# Mutating a minibinder against a Verrucomicrobiota DUF4154 protein

The target was a DUF4154 domain-containing protein from Verrucomicrobiota, possibly one domain of the full protein.

Target sequence: MRNGTEIMGKFRKRRAGLWAFRRPRHGLVALLGLLVLARPAFCEDKPSVSRAYQIKAAYLYNFTKFVEWPPQRFPDLSDPIVIGVLGWNGNPFGDELSNLVRGRKVGGRLVVVKNVETPAEAGAVHVLFVSTGLEQRWAKEVQSARSAGVLTVGESEPFFAAGGIITFVLKEDKVLFEINLDASEKAGLKLSAQLLKLAVAVHRKS

Starting binder: EEEEEEELSSEDIFALQEKIDRISDIPDKEERKKKWPLFFKNFKKKFGKKAKEELQQLINLNGDEDGIPYFKKVFSQ

Co-folded model of the target and the binder:
Amino acid sequence: MRNGTEIMGKFRKRRAGLWAFRRPRHGLVALLGLLVLARPAFCEDKPSVSRAYQIKAAYLYNFTKFVEWPPQRFPDLSDPIVIGVLGWNGNPFGDELSNLVRGRKVGGRLVVVKNVETPAEAGAVHVLFVSTGLEQRWAKEVQSARSAGVLTVGESEPFFAAGGIITFVLKEDKVLFEINLDASEKAGLKLSAQLLKLAVAVHRKS
Amino acid sequence: EEEEEEELSSEDIFALQEKIDRISDIPDKEERKKKWPLFFKNFKKKFGKKAKEELQQLINLNGDEDGIPYFKKVFSQ
Repeated sequence: MRNGTEIMGKFRKRRAGLWAFRRPRHGLVALLGLLVLARPAFCEDKPSVSRAYQIKAAYLYNFTKFVEWPPQRFPDLSDPIVIGVLGWNGNPFGDELSNLVRGRKVGGRLVVVKNVETPAEAGAVHVLFVSTGLEQRWAKEVQSARSAGVLTVGESEPFFAAGGIITFVLKEDKVLFEINLDASEKAGLKLSAQLLKLAVAVHRKS
Repeated sequence: EEEEEEELSSEDIFALQEKIDRISDIPDKEERKKKWPLFFKNFKKKFGKKAKEELQQLINLNGDEDGIPYFKKVFSQ
């Protein structure tokens, strides 16, 4: 009787009872590394890739709790907080983020995720996530969105160098982030002290 | 029977965020104080220490002054 996990649909179709395989050690004899414990074959998900996306999605959602936008960015009390994802097509990050925020509210406002495909859309969101590889092509539009009061978030050094506000950094399988405080001020955004304390670096210009 | 520590999956991260939100949104401080220890003990029982860092990242942004001390107590010992 097993309970619980049918995540991977048990990739072996010959299920024989149990266990042919799993040795904590390896060894060739373990040839028999057989069984279901057969971990190598099953949970080969690279945690750093899939897990990093999940954590970044959770961070994006949580950033909305610690940022104060200029009042004109929320003209109606019922307006949602909009997180835009640039480069969603073919990128699992947008799907992960949409699943995470479905039905959630921050400060009484629903949080929604939208695919951003045009410059006008980039300026209309409250948060804009810029996928790796899009930094150069969209640099002017991202900077314009920042000037319009959009919290710009990216995951690469070129994004940071282009004046992005929050940049994810992956170190030793941990998702960290850096904050460009001058950029946030140019956007007219107030970032809470709690958020600033959690950043691995906060950058200013004199 | 997966009594061993489970790997944290994408569905578990989202479930964790939902539970954290439900606890941190409780207005009554004394009720939150009851909920946090139970949440952390159940998490540790199910996932062990392998997913501690992922939970830490979520709690640092959400646990507020009521949740963070209980996280430290459950996982520092």

All structures and outcomes here were computed rather than measured, so real binding may differ.

## Round 1: E1L and E54N

With E1L and E54N, the binder was predicted to bind far worse. Its E54, in helix 3, had rested against target R51 and I55 and formed a salt bridge with R51, which neutral asparagine cannot do. Binder E1, in the N-terminal loop, had no lasting contact. The variant could not be placed reliably, and the starting design remained the parent sequence.

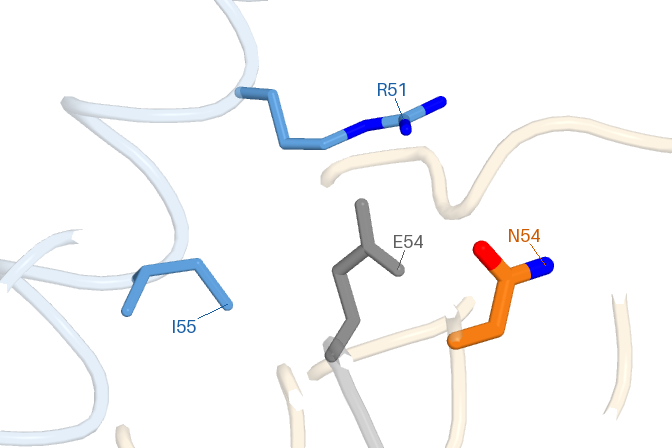
E54N laid onto the earlier pose beside target R51 and I55, with the old side chain gray, the new one orange and target residues blue. These views use one predicted model apiece and draw its polar contacts as dashes; the text counts only contacts that most of the models share.

## Round 2: E7R and E54T

E7R with E54T scored far above the parent sequence, and both were kept. In a shifted pose, the previously unengaged loop position 7 lay against target S50 and hydrogen-bonded to the backbone of V49, a job suited to arginine's reach and donor groups. Binder T54 held target R51 by a hydrogen bond, so the old salt bridge was dispensable in this combination. Binder S10 also gained a hydrogen bond to target E96, while the L8 backbone let go of target R51.

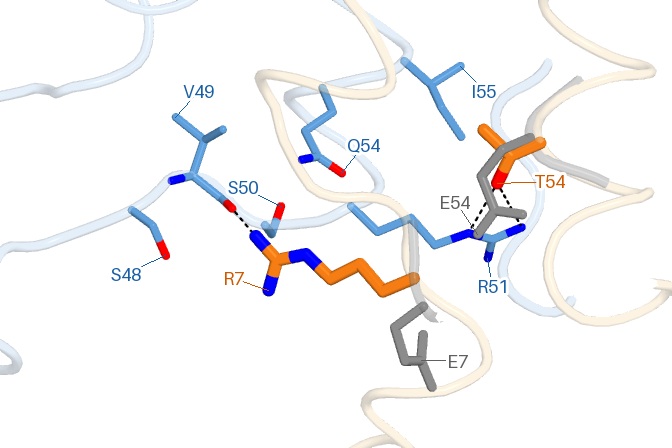
E7R and E54T near target V49, S50 and R51, with the old binder laid onto the new pose.

## Round 3: S10T and L61I

The calculation strongly disfavored S10T with L61I. In helix 1, threonine kept the serine's hydrogen bond to target Q54 but lost the one to E96. In helix 3, isoleucine touched target A58 and Y59, where leucine had touched Y59 and N62. Both new side chains branch close to the backbone, which may have nudged the helices: the pose moved, and binder R7 lost its bond to target V49.

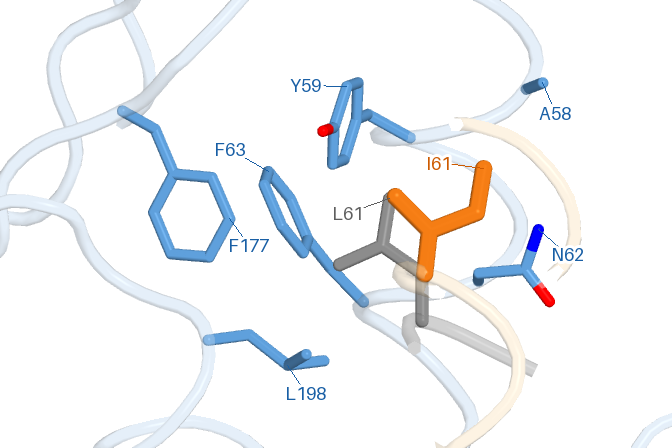
L61I among target A58, Y59 and N62.

## Round 4: F14R, E53D, Q57E and N62Y

F14R, E53D, Q57E and N62Y together ranked far worse, with no dependable pose. Binder F14 in helix 1 had lain against target E96, N99 and L100. In helix 3, Q57 had touched target I55 and bonded to the V175 backbone, while binder E53 and N62 only grazed the surface. The setback could not be assigned to any one mutation.

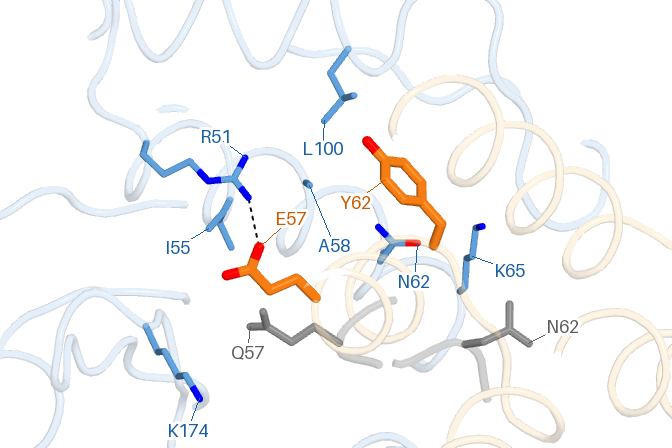
Q57E and N62Y near target R51, I55, N62, K65 and K174.

## Round 5: F14I and T54Y

The modelled interaction got much weaker with F14I and T54Y. The smaller binder I14 still touched target N99 but no longer E96 or L100. Binder Y54 spread over target Q54, I55 and A58, giving up the hydrogen bond to R51. The pose shifted and binder R7 again lost target V49, suggesting that the added packing did not repay the contacts it displaced.

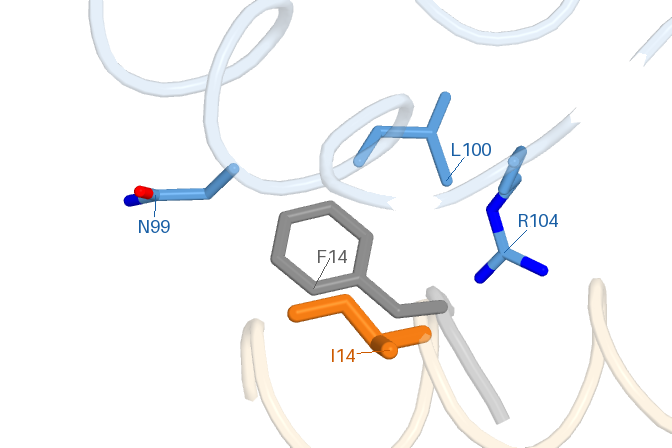
F14I beside target N99, L100 and R104, with the old binder laid onto the new pose.

## Round 6: E2F and Q17P

E2F with Q17P scored far below the parent sequence and left the binding mode uncertain. Binder E2 had no regular partner, but Q17 sat against target Y61, L100 and R104 and hydrogen-bonded to target N62. Proline lacks the amide hydrogen that a helix needs, so distortion of helix 1 was the likelier cause.

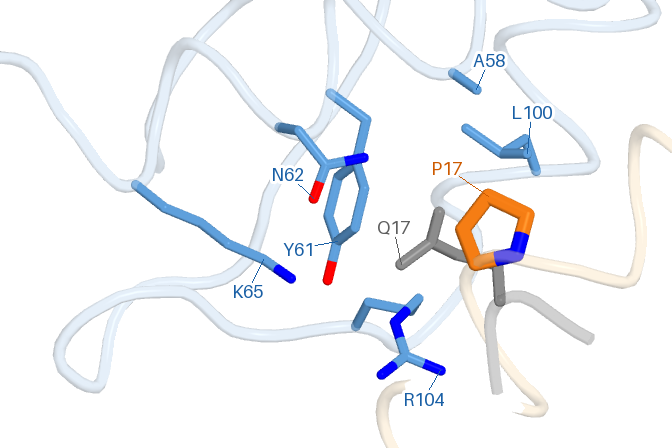
Q17P facing target Y61, N62, L100 and R104.

## Round 7: E6S and L8R

The loop mutations E6S and L8R were predicted to make binding far worse. Serine, like the glutamate before it, only brushed target R51. Binder L8 had bonded to target Q54 through its backbone, whereas R8 held nothing consistently. The pose shifted, breaking the bonds from binder R7 to target V49 and from binder S10 to target E96. Perhaps the loop became too positive near target R51.

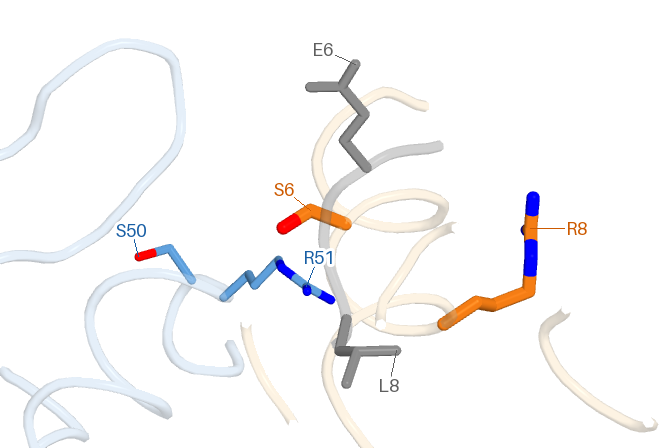
L8R and E6S near target S50 and R51, with the old binder laid onto the new pose.

## Round 8: D21Y and G63Q

D21Y with G63Q was heavily disfavored by the calculation, and no convincing pose emerged. Binder D21 in helix 1 had hydrogen-bonded to target Y61 and formed salt bridges with K65 and R104, a charge pairing unavailable to tyrosine. G63, just past helix 3, had only skimmed target F66 and Q194, though replacing glycine could also have strained that loop.

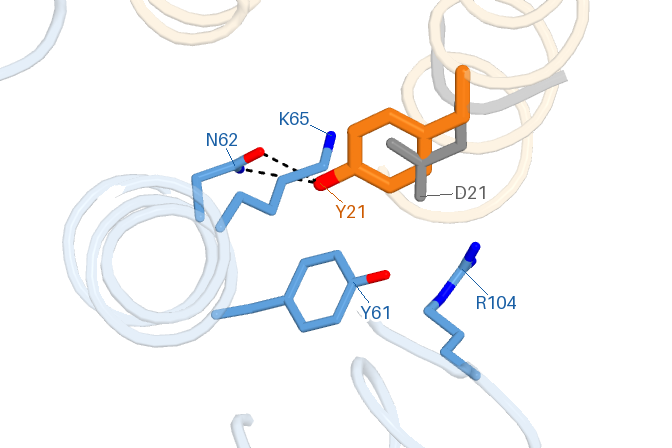
D21Y beside target Y61, K65 and R104.

## Round 9: Q17V and L61Q

The pair Q17V and L61Q ranked far worse. Valine removed the group that had bonded to target N62, and glutamine put a polar amide where leucine had rested on target Y59 and N62. Both mutations thus altered contacts with the same target helix, but without a trustworthy pose the cause stayed open.

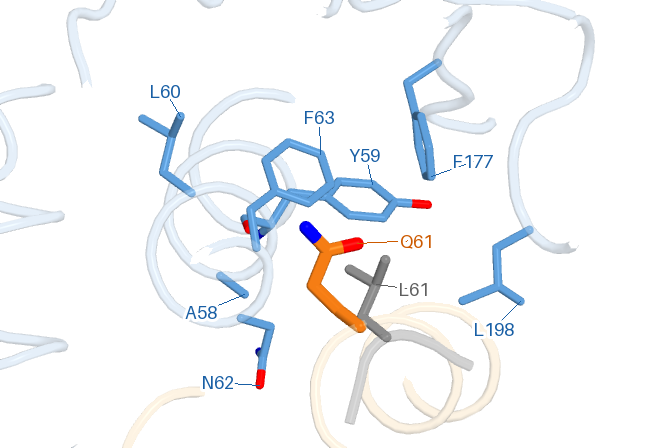
L61Q laid onto the earlier pose near target A58, Y59 and N62.

## Round 10: F14R and E18D

The modelled interaction got stronger with F14R and E18D, which entered the parent sequence. In a shifted pose, binder R14 hydrogen-bonded to the backbone of target N99, L100 and R102. These lie where a target helix runs into a loop, and free carbonyls at such places suit arginine.

The positive side chains of target R102 and R104 were close by, but binder D18 formed a salt bridge with R104, which E18 had hardly reached. That may have offset the repulsion, help that F14R lacked in round 4.

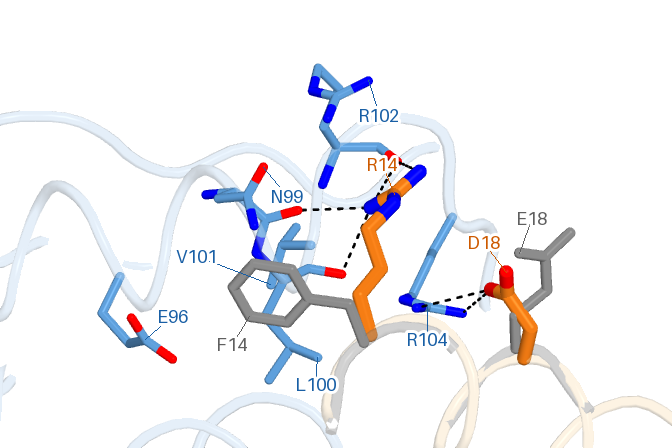
F14R and E18D beside target N99, L100, R102 and R104.

## Round 11: E1S and Q17V

E1S with Q17V scored about level with the parent sequence and was not kept. Position 1 stayed free of the target. Binder V17 lost the hydrogen bond to target N62 but still nestled against Y61, L100 and R104. Elsewhere, binder E53 paired with target K174 and binder N62 bonded to target K65. Packing therefore seemed sufficient at position 17 in this background.

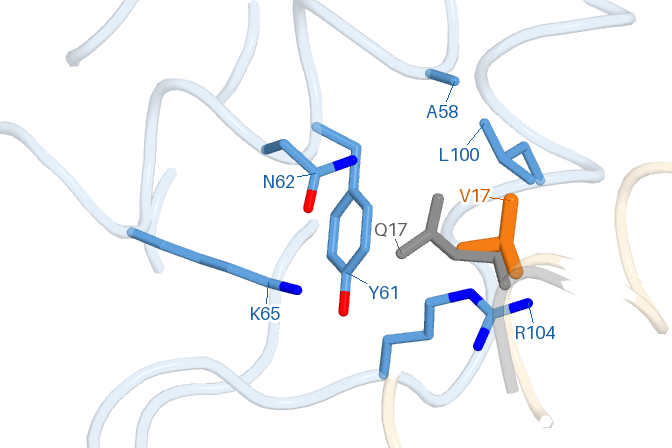
Q17V among target Y61, N62, L100 and R104.

## Round 12: I13V and E65Y

The variant carrying I13V and E65Y was predicted to bind worse. Shortening binder I13, in helix 1, loosened its contact with target Q54. In the loop after helix 3, tyrosine gave up the salt bridge from binder E65 to target K197 for a glancing touch on L198. Either loss could have outweighed the new bond from binder R7 to target S48.

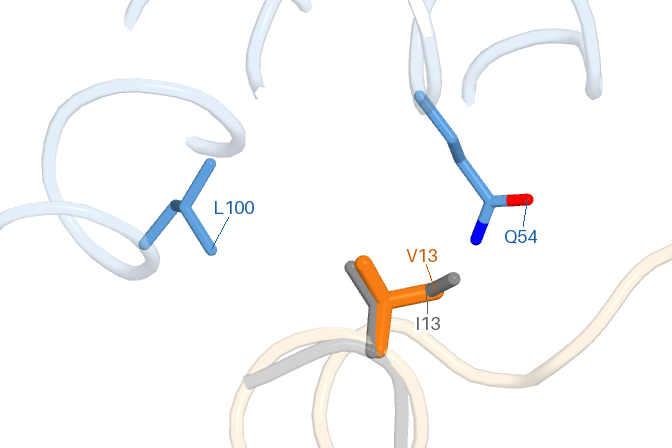
I13V near target Q54 and L100.

## Round 13: I13T and Q17F

I13T with Q17F scored far below the parent sequence. Binder T13 still touched target Q54, and F17 added target A58 to its packing partners while losing the bond to target N62. Nearby, binder R14 lost its bonds to target L100 and R104. Since valine had also dropped the N62 bond without evident cost, the ring's bulk or the more polar position 13 seemed a better explanation.

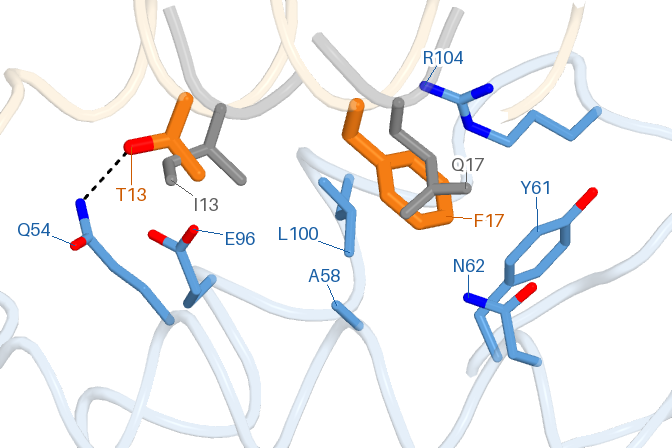
Q17F and I13T near target Q54, A58, Y61, L100 and R104.

## Round 14: R7A and L8G

R7A and L8G made the modelled interaction much weaker. Alanine could not reproduce the arginine's contacts with target V49 and Q54, and the backbone bond from position 8 to target Q54 vanished too, perhaps because glycine loosened the loop. The pose moved, and binder S10 parted from target E96.

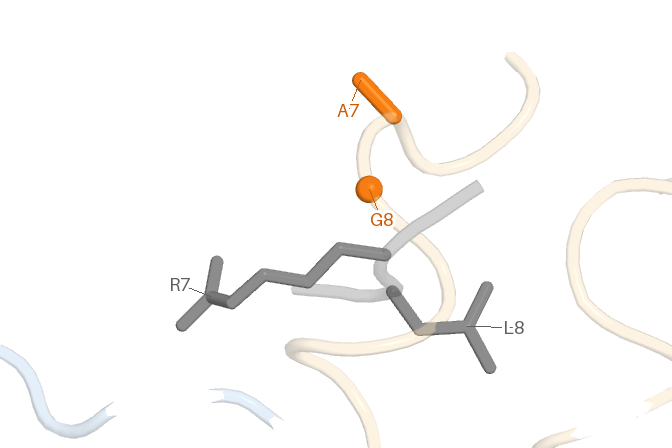
R7A and L8G with the old binder laid onto the new pose and no target residue close enough to draw.

## Round 15: R7E and D21Y

R7E with D21Y ranked worse. Glutamate at position 7 again found no stable partner. Binder Y21 lay against target Y61, L100 and R104, but without the aspartate's hydrogen bond or salt bridges. In the shifted pose, binder R14 paired with target E96 and released the N99 backbone. Each mutation had appeared in another lower-scoring design, although neither was tested alone.

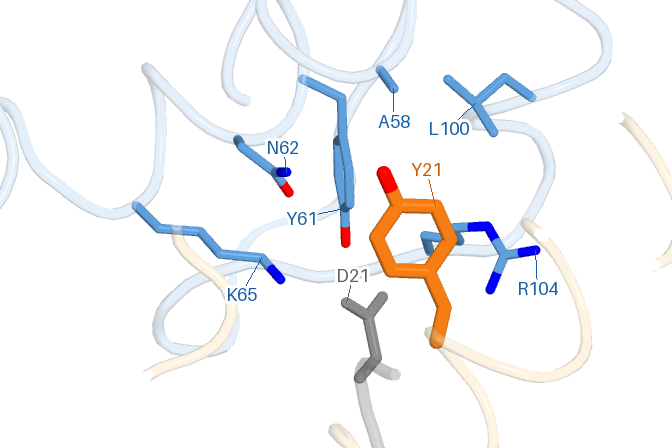
D21Y among target Y61, K65, L100 and R104.

## Round 16: Q17V, Q57E, N60A and L61Q

The calculation favored Q17V, Q57E, N60A and L61Q together, and all were kept. Binder E57 retained its contacts with target I55, K174 and V175 and added a salt bridge to R51. Binder Q61 used its amide to bond to target N62 and the backbone of I55 and Y59, while lying against A58 and Y59. V17 preserved the packing at its site, and A60 remained at the margin near target L198.

Q17V and L61Q had scored far lower in round 9, and Q57E in round 4, so their value apparently depended on the surrounding sequence.

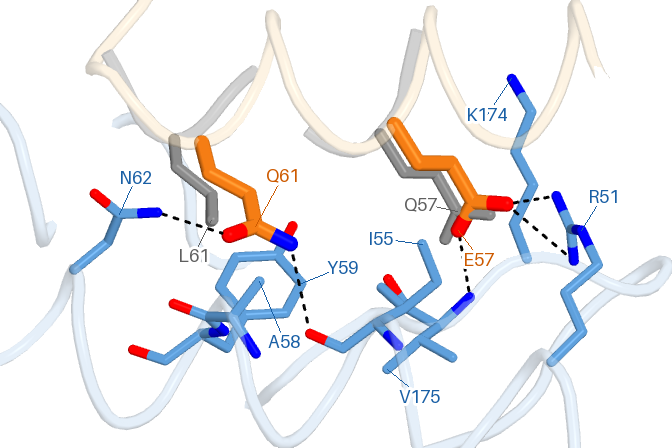
L61Q and Q57E beside target R51, I55, Y59, N62, K174 and V175.

## Round 17: I13V and N62Y

I13V with N62Y left the predicted binding essentially unchanged, and the parent sequence stood. This time binder V13 stayed against target Q54, hinting that E65Y mattered more in round 12. Binder Y62 traded the hydrogen bond to target K65 for packing on target N62 and kept its backbone bond to Q194. Binder T54 now touched target R51 without hydrogen-bonding to it.

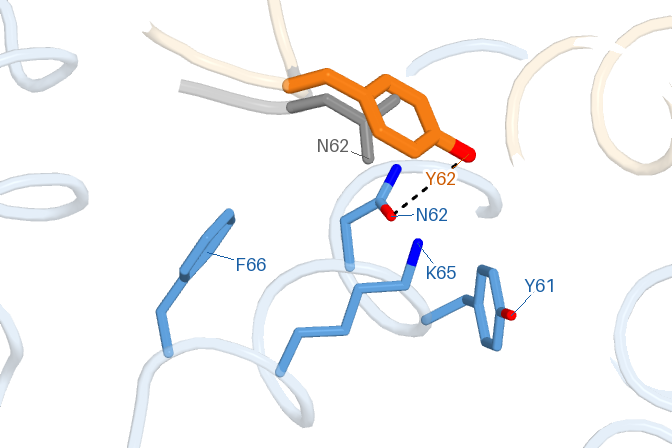
N62Y near target Y61, N62, K65 and F66.

## The final design

The best design came from round 16 and carried E7R, F14R, Q17V, E18D, E54T, Q57E, N60A and L61Q. It was predicted to bind far better than the start, with a confidently modelled interface.

Final binder: EEEEEERLSSEDIRALVDKIDRISDIPDKEERKKKWPLFFKNFKKKFGKKAKETLQELIAQNGDEDGIPYFKKVFSQ

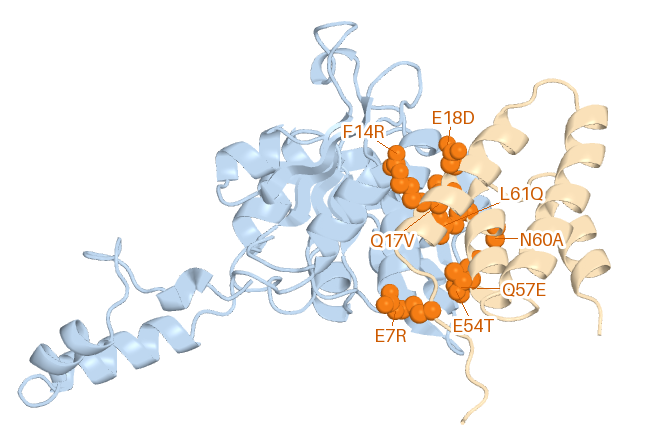
The whole final complex, with the target pale blue, the binder pale orange and side chains that differ from the start as orange spheres.

## What this target wants

Every round changed several residues, so preferences at single positions remain inferences. The predictions favored binder arginines that reach the target's backbone: R7 at the S48 to S50 loop, and R14 at N99, L100 and R102. They also favored acids facing the target's basic residues, with binder D18 at R104, D21 at K65 and E57 at R51.

Between these anchors, the calculation preferred modest side chains: binder S10 bonding to target E96, isoleucine or valine at 13 against target Q54, valine or glutamine at 17 against target Y61 and L100, and T54 beside target R51. Binder Q61 suited the target's I55 to N62 stretch, but only in the later background.

The predictions disfavored variants with proline in helix 1, aromatic rings at binder positions 17, 21, 54 or 65, or replacements of R7 or L8. Overall they favored well-placed hydrogen bonds and charge pairs over added hydrophobic bulk.